# Mutating a minibinder against an SRPBCC family protein

The target is an SRPBCC family protein from the Terrabacteria group.

Target sequence: MVNYKISMDINKPINEVVSLYTNLGRMTEWEPGLKEIIETKGKLFNTGSEGVLVFHYQNQEMRMKTFVESNQLPKQITIIYEMMGTWNRCVNNFKQVNAITVWEMNVEFRFSKPTETPKEKFIEQTTSGMKLFKAFVEQN

Starting binder sequence: SRREERRRQARQMIQLIENMQREMDRVAERIEEAEEESDDDDSSSSASLAAISREPSPKLYLINMFLWQYYWELKEMLEEEEEEEEEEE

Structure prediction before any mutation:
Amino acid sequence: MVNYKISMDINKPINEVVSLYTNLGRMTEWEPGLKEIIETKGKLFNTGSEGVLVFHYQNQEMRMKTFVESNQLPKQITIIYEMMGTWNRCVNNFKQVNAITVWEMNVEFRFSKPTETPKEKFIEQTTSGMKLFKAFVEQN
Amino acid sequence: SRREERRRQARQMIQLIENMQREMDRVAERIEEAEEESDDDDSSSSASLAAISREPSPKLYLINMFLWQYYWELKEMLEEEEEEEEEEE
């Protein structure tokens, strides 16, 4: 099990940040490997909804299950992802401070076998993805 | 044979994951460079990072750690099958 927190400021108001984070039609603008989002139960991102994220890389299709454990936006959304025996829970917290949004992500990974990957690698990868979303929102 | 095809497919997936890791490492370097070049100007740094986001290259940060765990499981499986073949001969 791997757990960590990452915090980042986004220089936009909270409603703009949250609106873009949950905008399915624009998700490929900050997750370009993502090709399709299939809603399998309910409507994303309602609490209890389920979907499949379809990614393509080098002629390989990869599918990740997603489940919205809780949607309490604009303050919080919790999403569970599952792929190939690995499970991930992301708790996204948003707070407006003056004209900016403070974004905190609480991440938990669980594995079918113990991981040999250092925690620092998980943190680096998550931080890179968060920086790209922040940039996308700030240039919107 | 089925054993040979399974091993071939596993090696192909291992190579795909390694290629992706190298590309993502290069993207991470570019992110750091963009932040360093935009000393004191958040607007300039944000524009550079947003340009990186729009590139058609894979930025698979959401699934990356899932695939990395799978990579090690595939490597372990191939090592076990090689040991079994040597024992059977």

All structures and effects described here come from a computational model, and none has been verified by experiment.

## L16R, L62D and Y70H

Together, L16R, L62D and Y70H are predicted to be strongly deleterious. The variant has no reliable bound structure, so only the old contacts can guide us. Binder Leu16 lies against target Tyr57 and Gln60, binder Tyr70 against target Met84, and binder Leu62 among target Phe55, Met64 and Tyr81. Burying aspartate in that last, oily patch is probably costly. The starting design remains the reference, the best design so far.

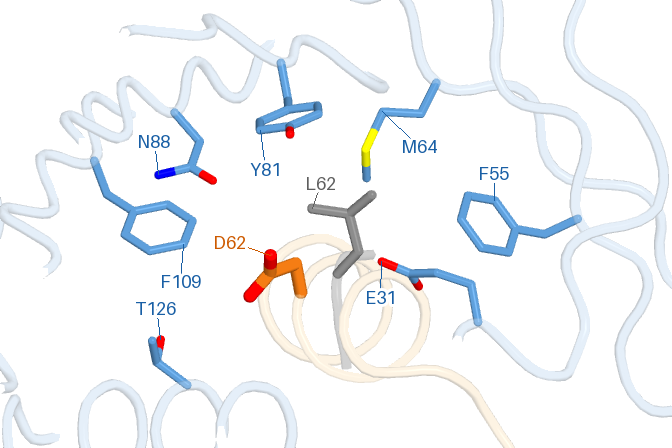
L62D near target Phe55, Met64 and Tyr81, with the old side chain gray, the new one orange and target residues blue. Each close-up shows one of several predicted models, with close polar atoms joined by dashes; only those that persist from model to model count as bonds in the text.

## Q21E and F66M

Predicted affinity increases with Q21E and F66M. Binder Gln21 only grazes target Lys121, whereas glutamate forms a salt bridge with it. Binder Met66 keeps the phenylalanine's contacts with target Met64, Tyr81 through Met83, Thr86 and Asn88, gives up Phe109 and adds a backbone hydrogen bond to Thr86. Either charge pairing or methionine's flexibility could be responsible. Both mutations enter the reference.

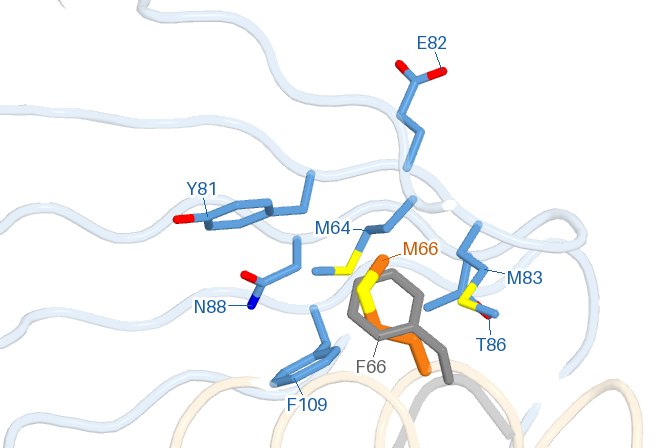
F66M among target Met64, Tyr81, Met83, Thr86 and Phe109.

## L49I, Y61F and M65Q

Combining L49I, Y61F and M65Q is predicted to weaken binding greatly. Binder Ile49 adds target Leu132 to its Ala135 contact, but the third helix loses ground. There, binder Tyr61 spans target Gln125, Ser128 and Leu132, while phenylalanine reaches only Gln125. Binder Met65 touches target Phe109, Phe122, Gln125 and Thr126, while glutamine here retains only Phe122. This thinner packing may explain the drop, and the reference stands.

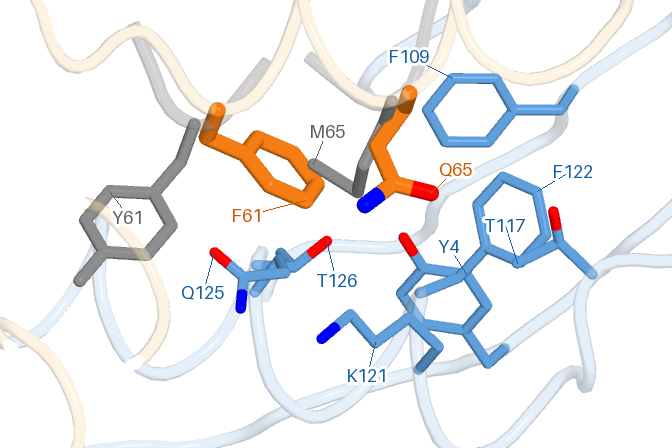
M65Q and Y61F beside target Phe109, Phe122, Gln125 and Thr126.

## M65R and Q69I

The pair M65R and Q69I sharply lowers predicted affinity and is discarded. No dependable complex emerges. Arginine would bring a bulky, charged group toward target Phe109 and Phe122, while isoleucine cannot make the side-chain hydrogen bonds that binder Gln69 offers the target loop at Ser112 and Lys113.

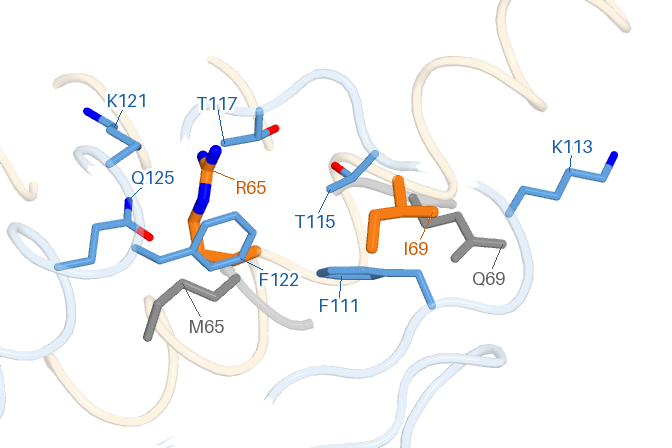
M65R and Q69I laid onto the earlier design's pose, near target Phe111, Lys113 and Phe122.

## K59I, Y61F and Q69N

K59I, Y61F and Q69N are predicted to be neutral as a set. Binder Ile59 forfeits the lysine's salt bridge to target Glu31 and its Tyr81 contact, but stays against Phe55. Binder Phe61 keeps all the tyrosine's partners this time, so the hydroxyl seems dispensable here. Binder Asn69 trades hydrogen bonds with target Ser112 for one with Thr115. The reference is unchanged.

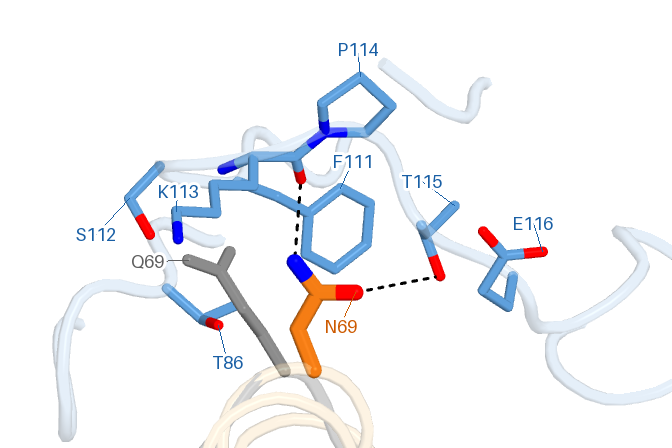
Q69N beside target Phe111, Ser112, Lys113 and Thr115.

## D42H, A47H and M65T

Predicted affinity holds steady with D42H, A47H and M65T, which are not adopted. Neither histidine engages the target consistently. Binder Asp42's links to target Asn11 and Lys134 disappear, but so does its possible repulsion from Glu138. Binder Thr65 still meets target Phe109 and Phe122, suggesting that a small, uncharged residue can serve there.

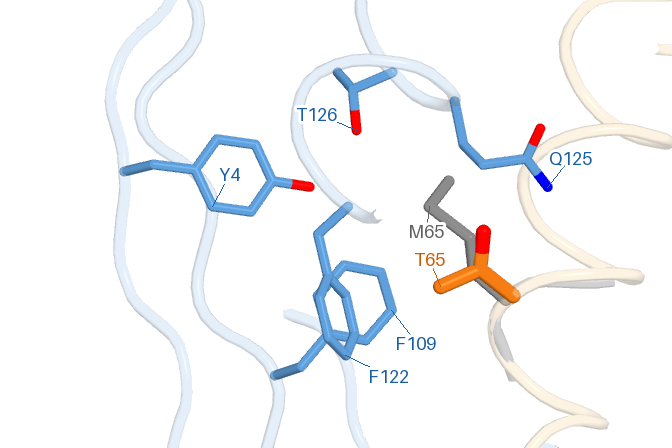
M65T near target Phe109, Phe122, Gln125 and Thr126.

## L16I, I31K and L62K

The variant carrying L16I, I31K and L62K is predicted to be deleterious and is set aside. Binder Ile16 preserves the leucine's contacts, but binder Lys31 lets go of target Ser128, Lys131 and Leu132. Binder Lys62 stays against target Met64 and Tyr81 and hydrogen-bonds to Asn88, while losing Phe109. As with aspartate, a charge may sit poorly in this hydrophobic patch.

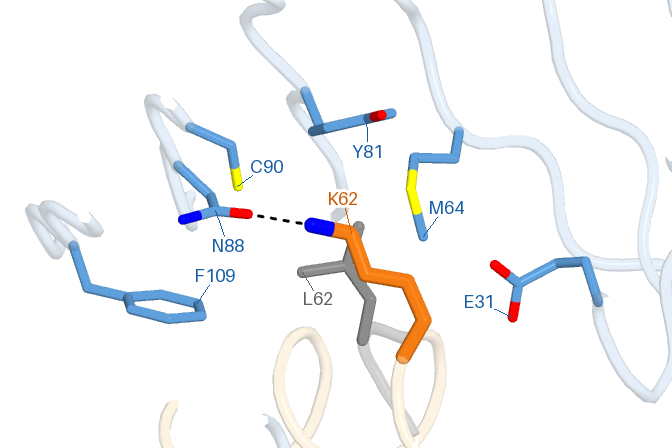
L62K among target Met64, Tyr81, Asn88 and Phe109.

## E21Y, I31L and Y61L

A large fall in predicted affinity follows E21Y, I31L and Y61L, so the reference stays. The model cannot place this binder with confidence. Tyrosine at binder position 21 cannot form the salt bridge to target Lys121, and leucine at 61 lacks the ring that lies along target Gln125, Ser128 and Leu132. Either loss could matter, and I31L cannot be judged separately.

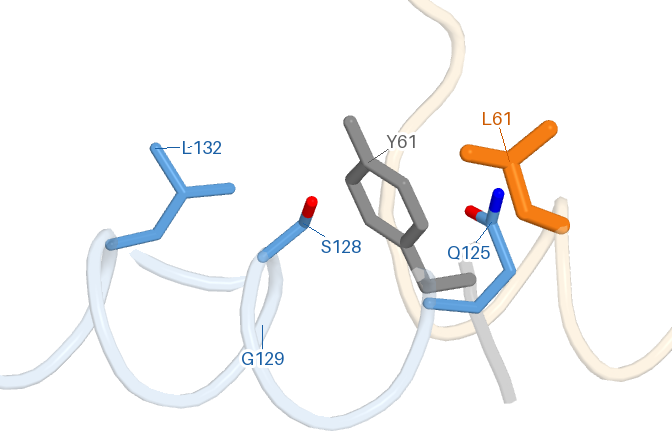
Y61L next to target Gln125, Ser128, Gly129 and Leu132.

## K59I, I63V and Y70V

With K59I, I63V and Y70V, binding is predicted to weaken markedly, and the variant is dropped. Binder Ile59 now retains only target Phe55, the shorter binder Val63 no longer reaches target Met62, and binder Val70 still touches target Met84. Since K59I also appears in a neutral variant, suspicion falls on the valines or on the combination.

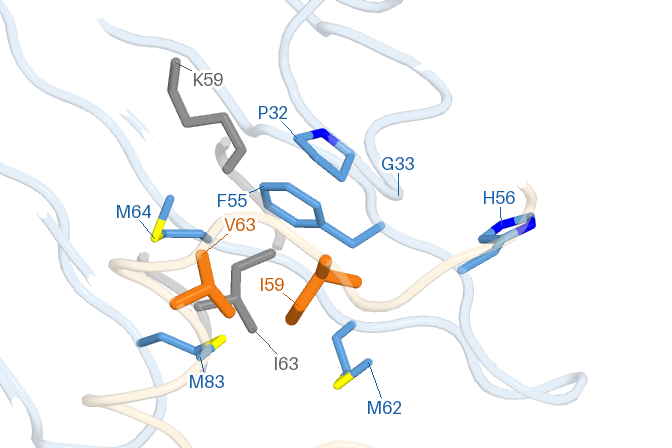
K59I and I63V near target Phe55, Met62 and Met64, with the old binder laid onto the new pose.

## S46M and Y61T

S46M with Y61T is predicted to be highly deleterious and is not kept. Binder Met46 loses the serine's hydrogen bond to target Glu138, though it spreads across Ala135, Glu138 and Gln139. Binder Thr61 touches only target Gly129, abandoning Gln125, Ser128 and Leu132. Taken with Y61L, this suggests that position 61 needs a broad aromatic surface.

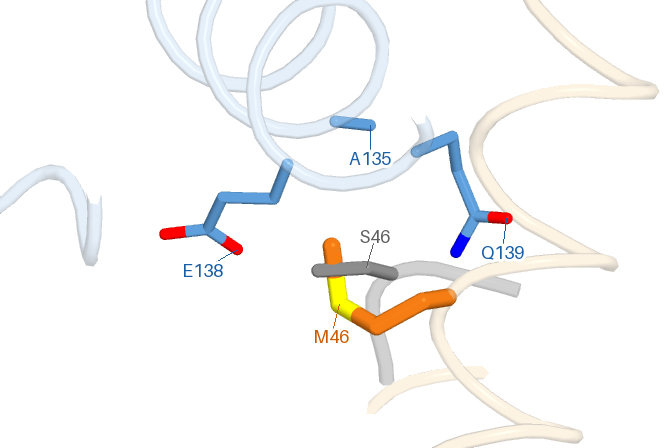
S46M against target Ala135, Glu138 and Gln139.

## D25N, S43G and I63T

Predicted affinity decreases with D25N, S43G and I63T, leaving the reference in place. Neutralizing binder Asp25 removes its salt bridge to target Lys121, while replacing binder Ser43 sacrifices only a faint contact with Gln139. Binder Thr63 keeps target Met62 and Met83 but loses Phe55 and Met64. Like valine, it may be too small for this nonpolar surface.

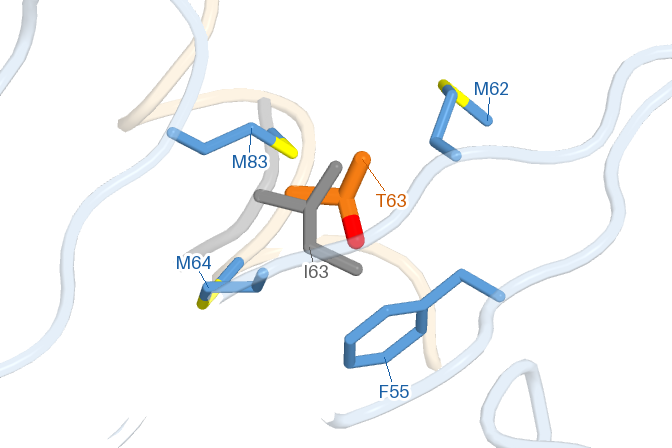
I63T facing target Phe55, Met62, Met64 and Met83.

## L16Y, N19H and L67T

Introducing L16Y, N19H and L67T is predicted to weaken binding substantially, and none is retained. Binder Tyr16 gains target Met62, and binder His19 still hydrogen-bonds to target Tyr57 and Gln58. However, binder Leu67 rests on target Met83 and Met84, which threonine hardly reaches. That lost hydrophobic cover is a plausible cause, although the larger rings also coincide with lost contacts nearby.

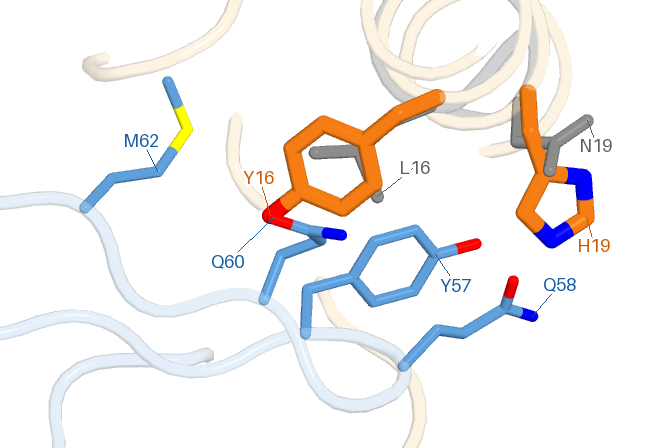
L16Y and N19H beside target Tyr57, Gln58, Gln60 and Met62.

## L60Y, N64Q and E73R

L60Y, N64Q and E73R together bring a steep decline in predicted affinity, and the reference is kept. No trustworthy binding pose results. Tyrosine could crowd the site where binder Leu60 meets target Tyr57, glutamine could disturb binder Asn64's hydrogen bond to target Gln125, and binder Arg73 would put positive charge near target Lys113.

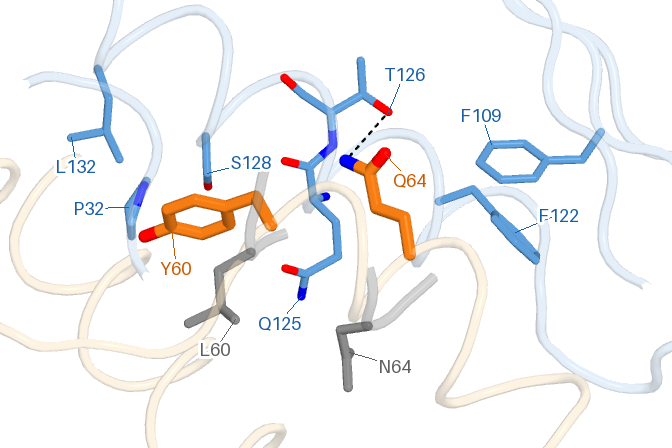
L60Y and N64Q with target Pro32, Phe122, Gln125 and Leu132.

## I31D and D42N

The predicted effect of I31D and D42N is neutral, so neither is carried forward. Both new residues lack stable target contacts, and binder Glu35 also loses its salt bridge to target Lys131. These interactions appear expendable, which makes lost packing at binder position 31 an unlikely explanation for the I31K variant's decline.

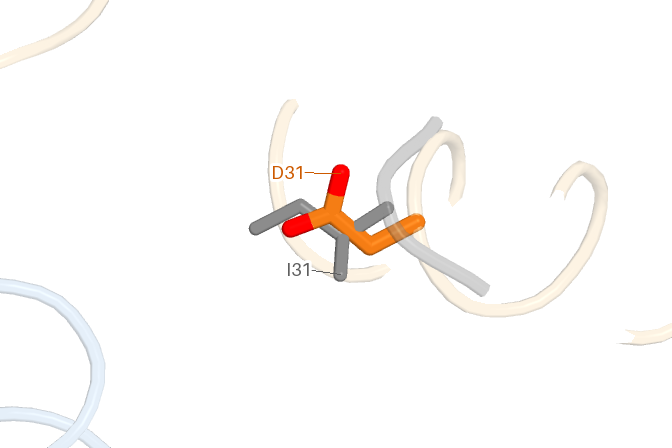
I31D with the old binder laid onto the new pose and no target residue close enough to draw.

## E35P, P58T and L60M

Predicted binding changes little with E35P, P58T and L60M, and the reference holds. Binder Pro35 gives up the salt bridge to target Lys131, again suggesting that it is optional. Binder Thr58 keeps target Leu132 but sheds the proline's contacts with Trp30, Glu31 and Gly129. Binder Met60 takes over the leucine's place against target Tyr57.

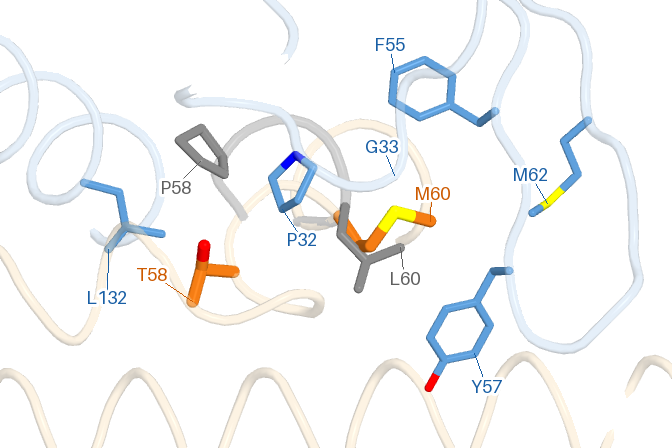
P58T and L60M near target Tyr57 and Leu132, with the old binder laid onto the new pose.

## P58A, K59I and M65Q

P58A, K59I and M65Q are jointly predicted to be beneficial, and this variant becomes the reference. Binder Ala58 makes fewer packing contacts than proline but forms a backbone hydrogen bond to target Glu31. Binder Ile59 exchanges the lysine's salt bridge for a hydrophobic seat against target Leu53, Phe55 and Met64. Binder Gln65 keeps target Phe109, Phe122 and Gln125 and hydrogen-bonds to Tyr4, Thr126 and the Phe122 backbone.

K59I and M65Q each appear in earlier variants predicted to bind far more weakly, where they make fewer contacts. Alanine may let the helix settle differently, but no variant isolates it.

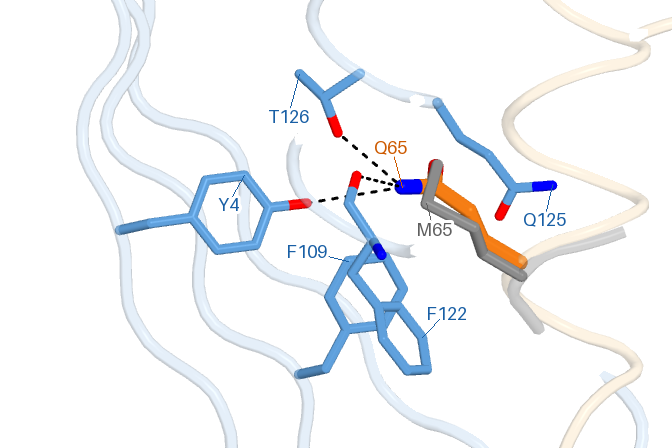
M65Q among target Tyr4, Phe109, Phe122, Gln125 and Thr126.

## L16F, Y61F and Q69N

On this background, L16F, Y61F and Q69N are predicted to weaken binding and are not adopted. Binder Phe16 gains target Met62, but neighboring binder Met13 and Asn19 lose target Gln60 and Gln58, respectively. Binder Phe61 loses target Gly129, and binder Asn69 no longer bonds to the loop backbone at target Ser112 and Lys113. Y61F and Q69N occur together in an earlier neutral variant, which points to L16F or the changed background.

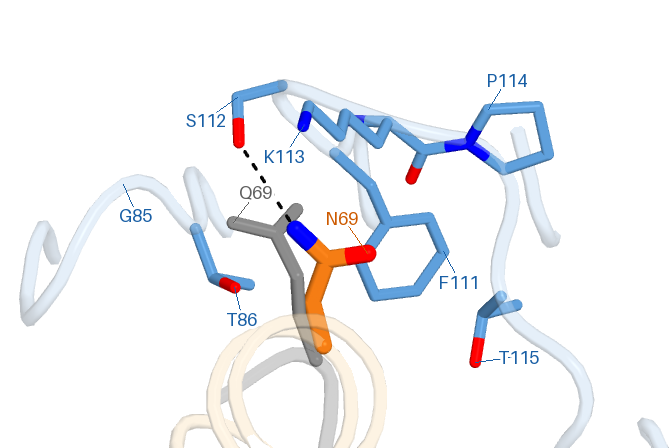
Q69N beside target Phe111, Ser112 and Lys113.

## The resulting design

The best design carries Q21E, P58A, K59I, M65Q and F66M. Its predicted affinity is far higher than the starting binder's, and its interface is modelled with confidence.

Final binder sequence: SRREERRRQARQMIQLIENMEREMDRVAERIEEAEEESDDDDSSSSASLAAISREPSAILYLINQMLWQYYWELKEMLEEEEEEEEEEE

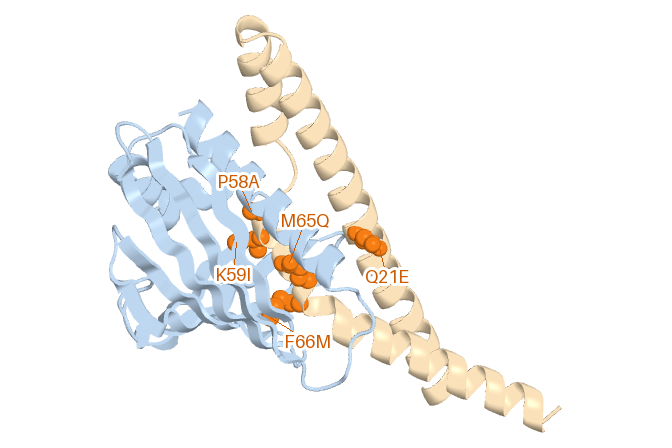
The whole final complex, with the target pale blue, the binder pale orange and side chains that differ from the start as orange spheres.

## What this target wants from a binder

The predictions favor an interface built around the binder's third helix, although every mutation is judged in combination with others. Hydrophobic residues at binder positions 59, 62, 63, 66 and 67 cover target Phe55, Met62, Met64, Tyr81 and Met83. An aromatic ring at binder 61 lies along the target helix from Gln125 to Leu132. Alongside binder Ala58 and Ile59, glutamine at 65 can satisfy target Tyr4 and Thr126, while glutamine at 69 holds the Ser112–Lys113 loop. On the binder's first helix, acidic residues at 21 and 25 complement target Lys121.

The predictions disfavor variants with a charge at binder positions 62 or 65, smaller side chains at 63 or 67, a nonaromatic residue at 61, or bulky rings at 16 or 60. The contacts of binder positions 31, 35 and 42 appear less important.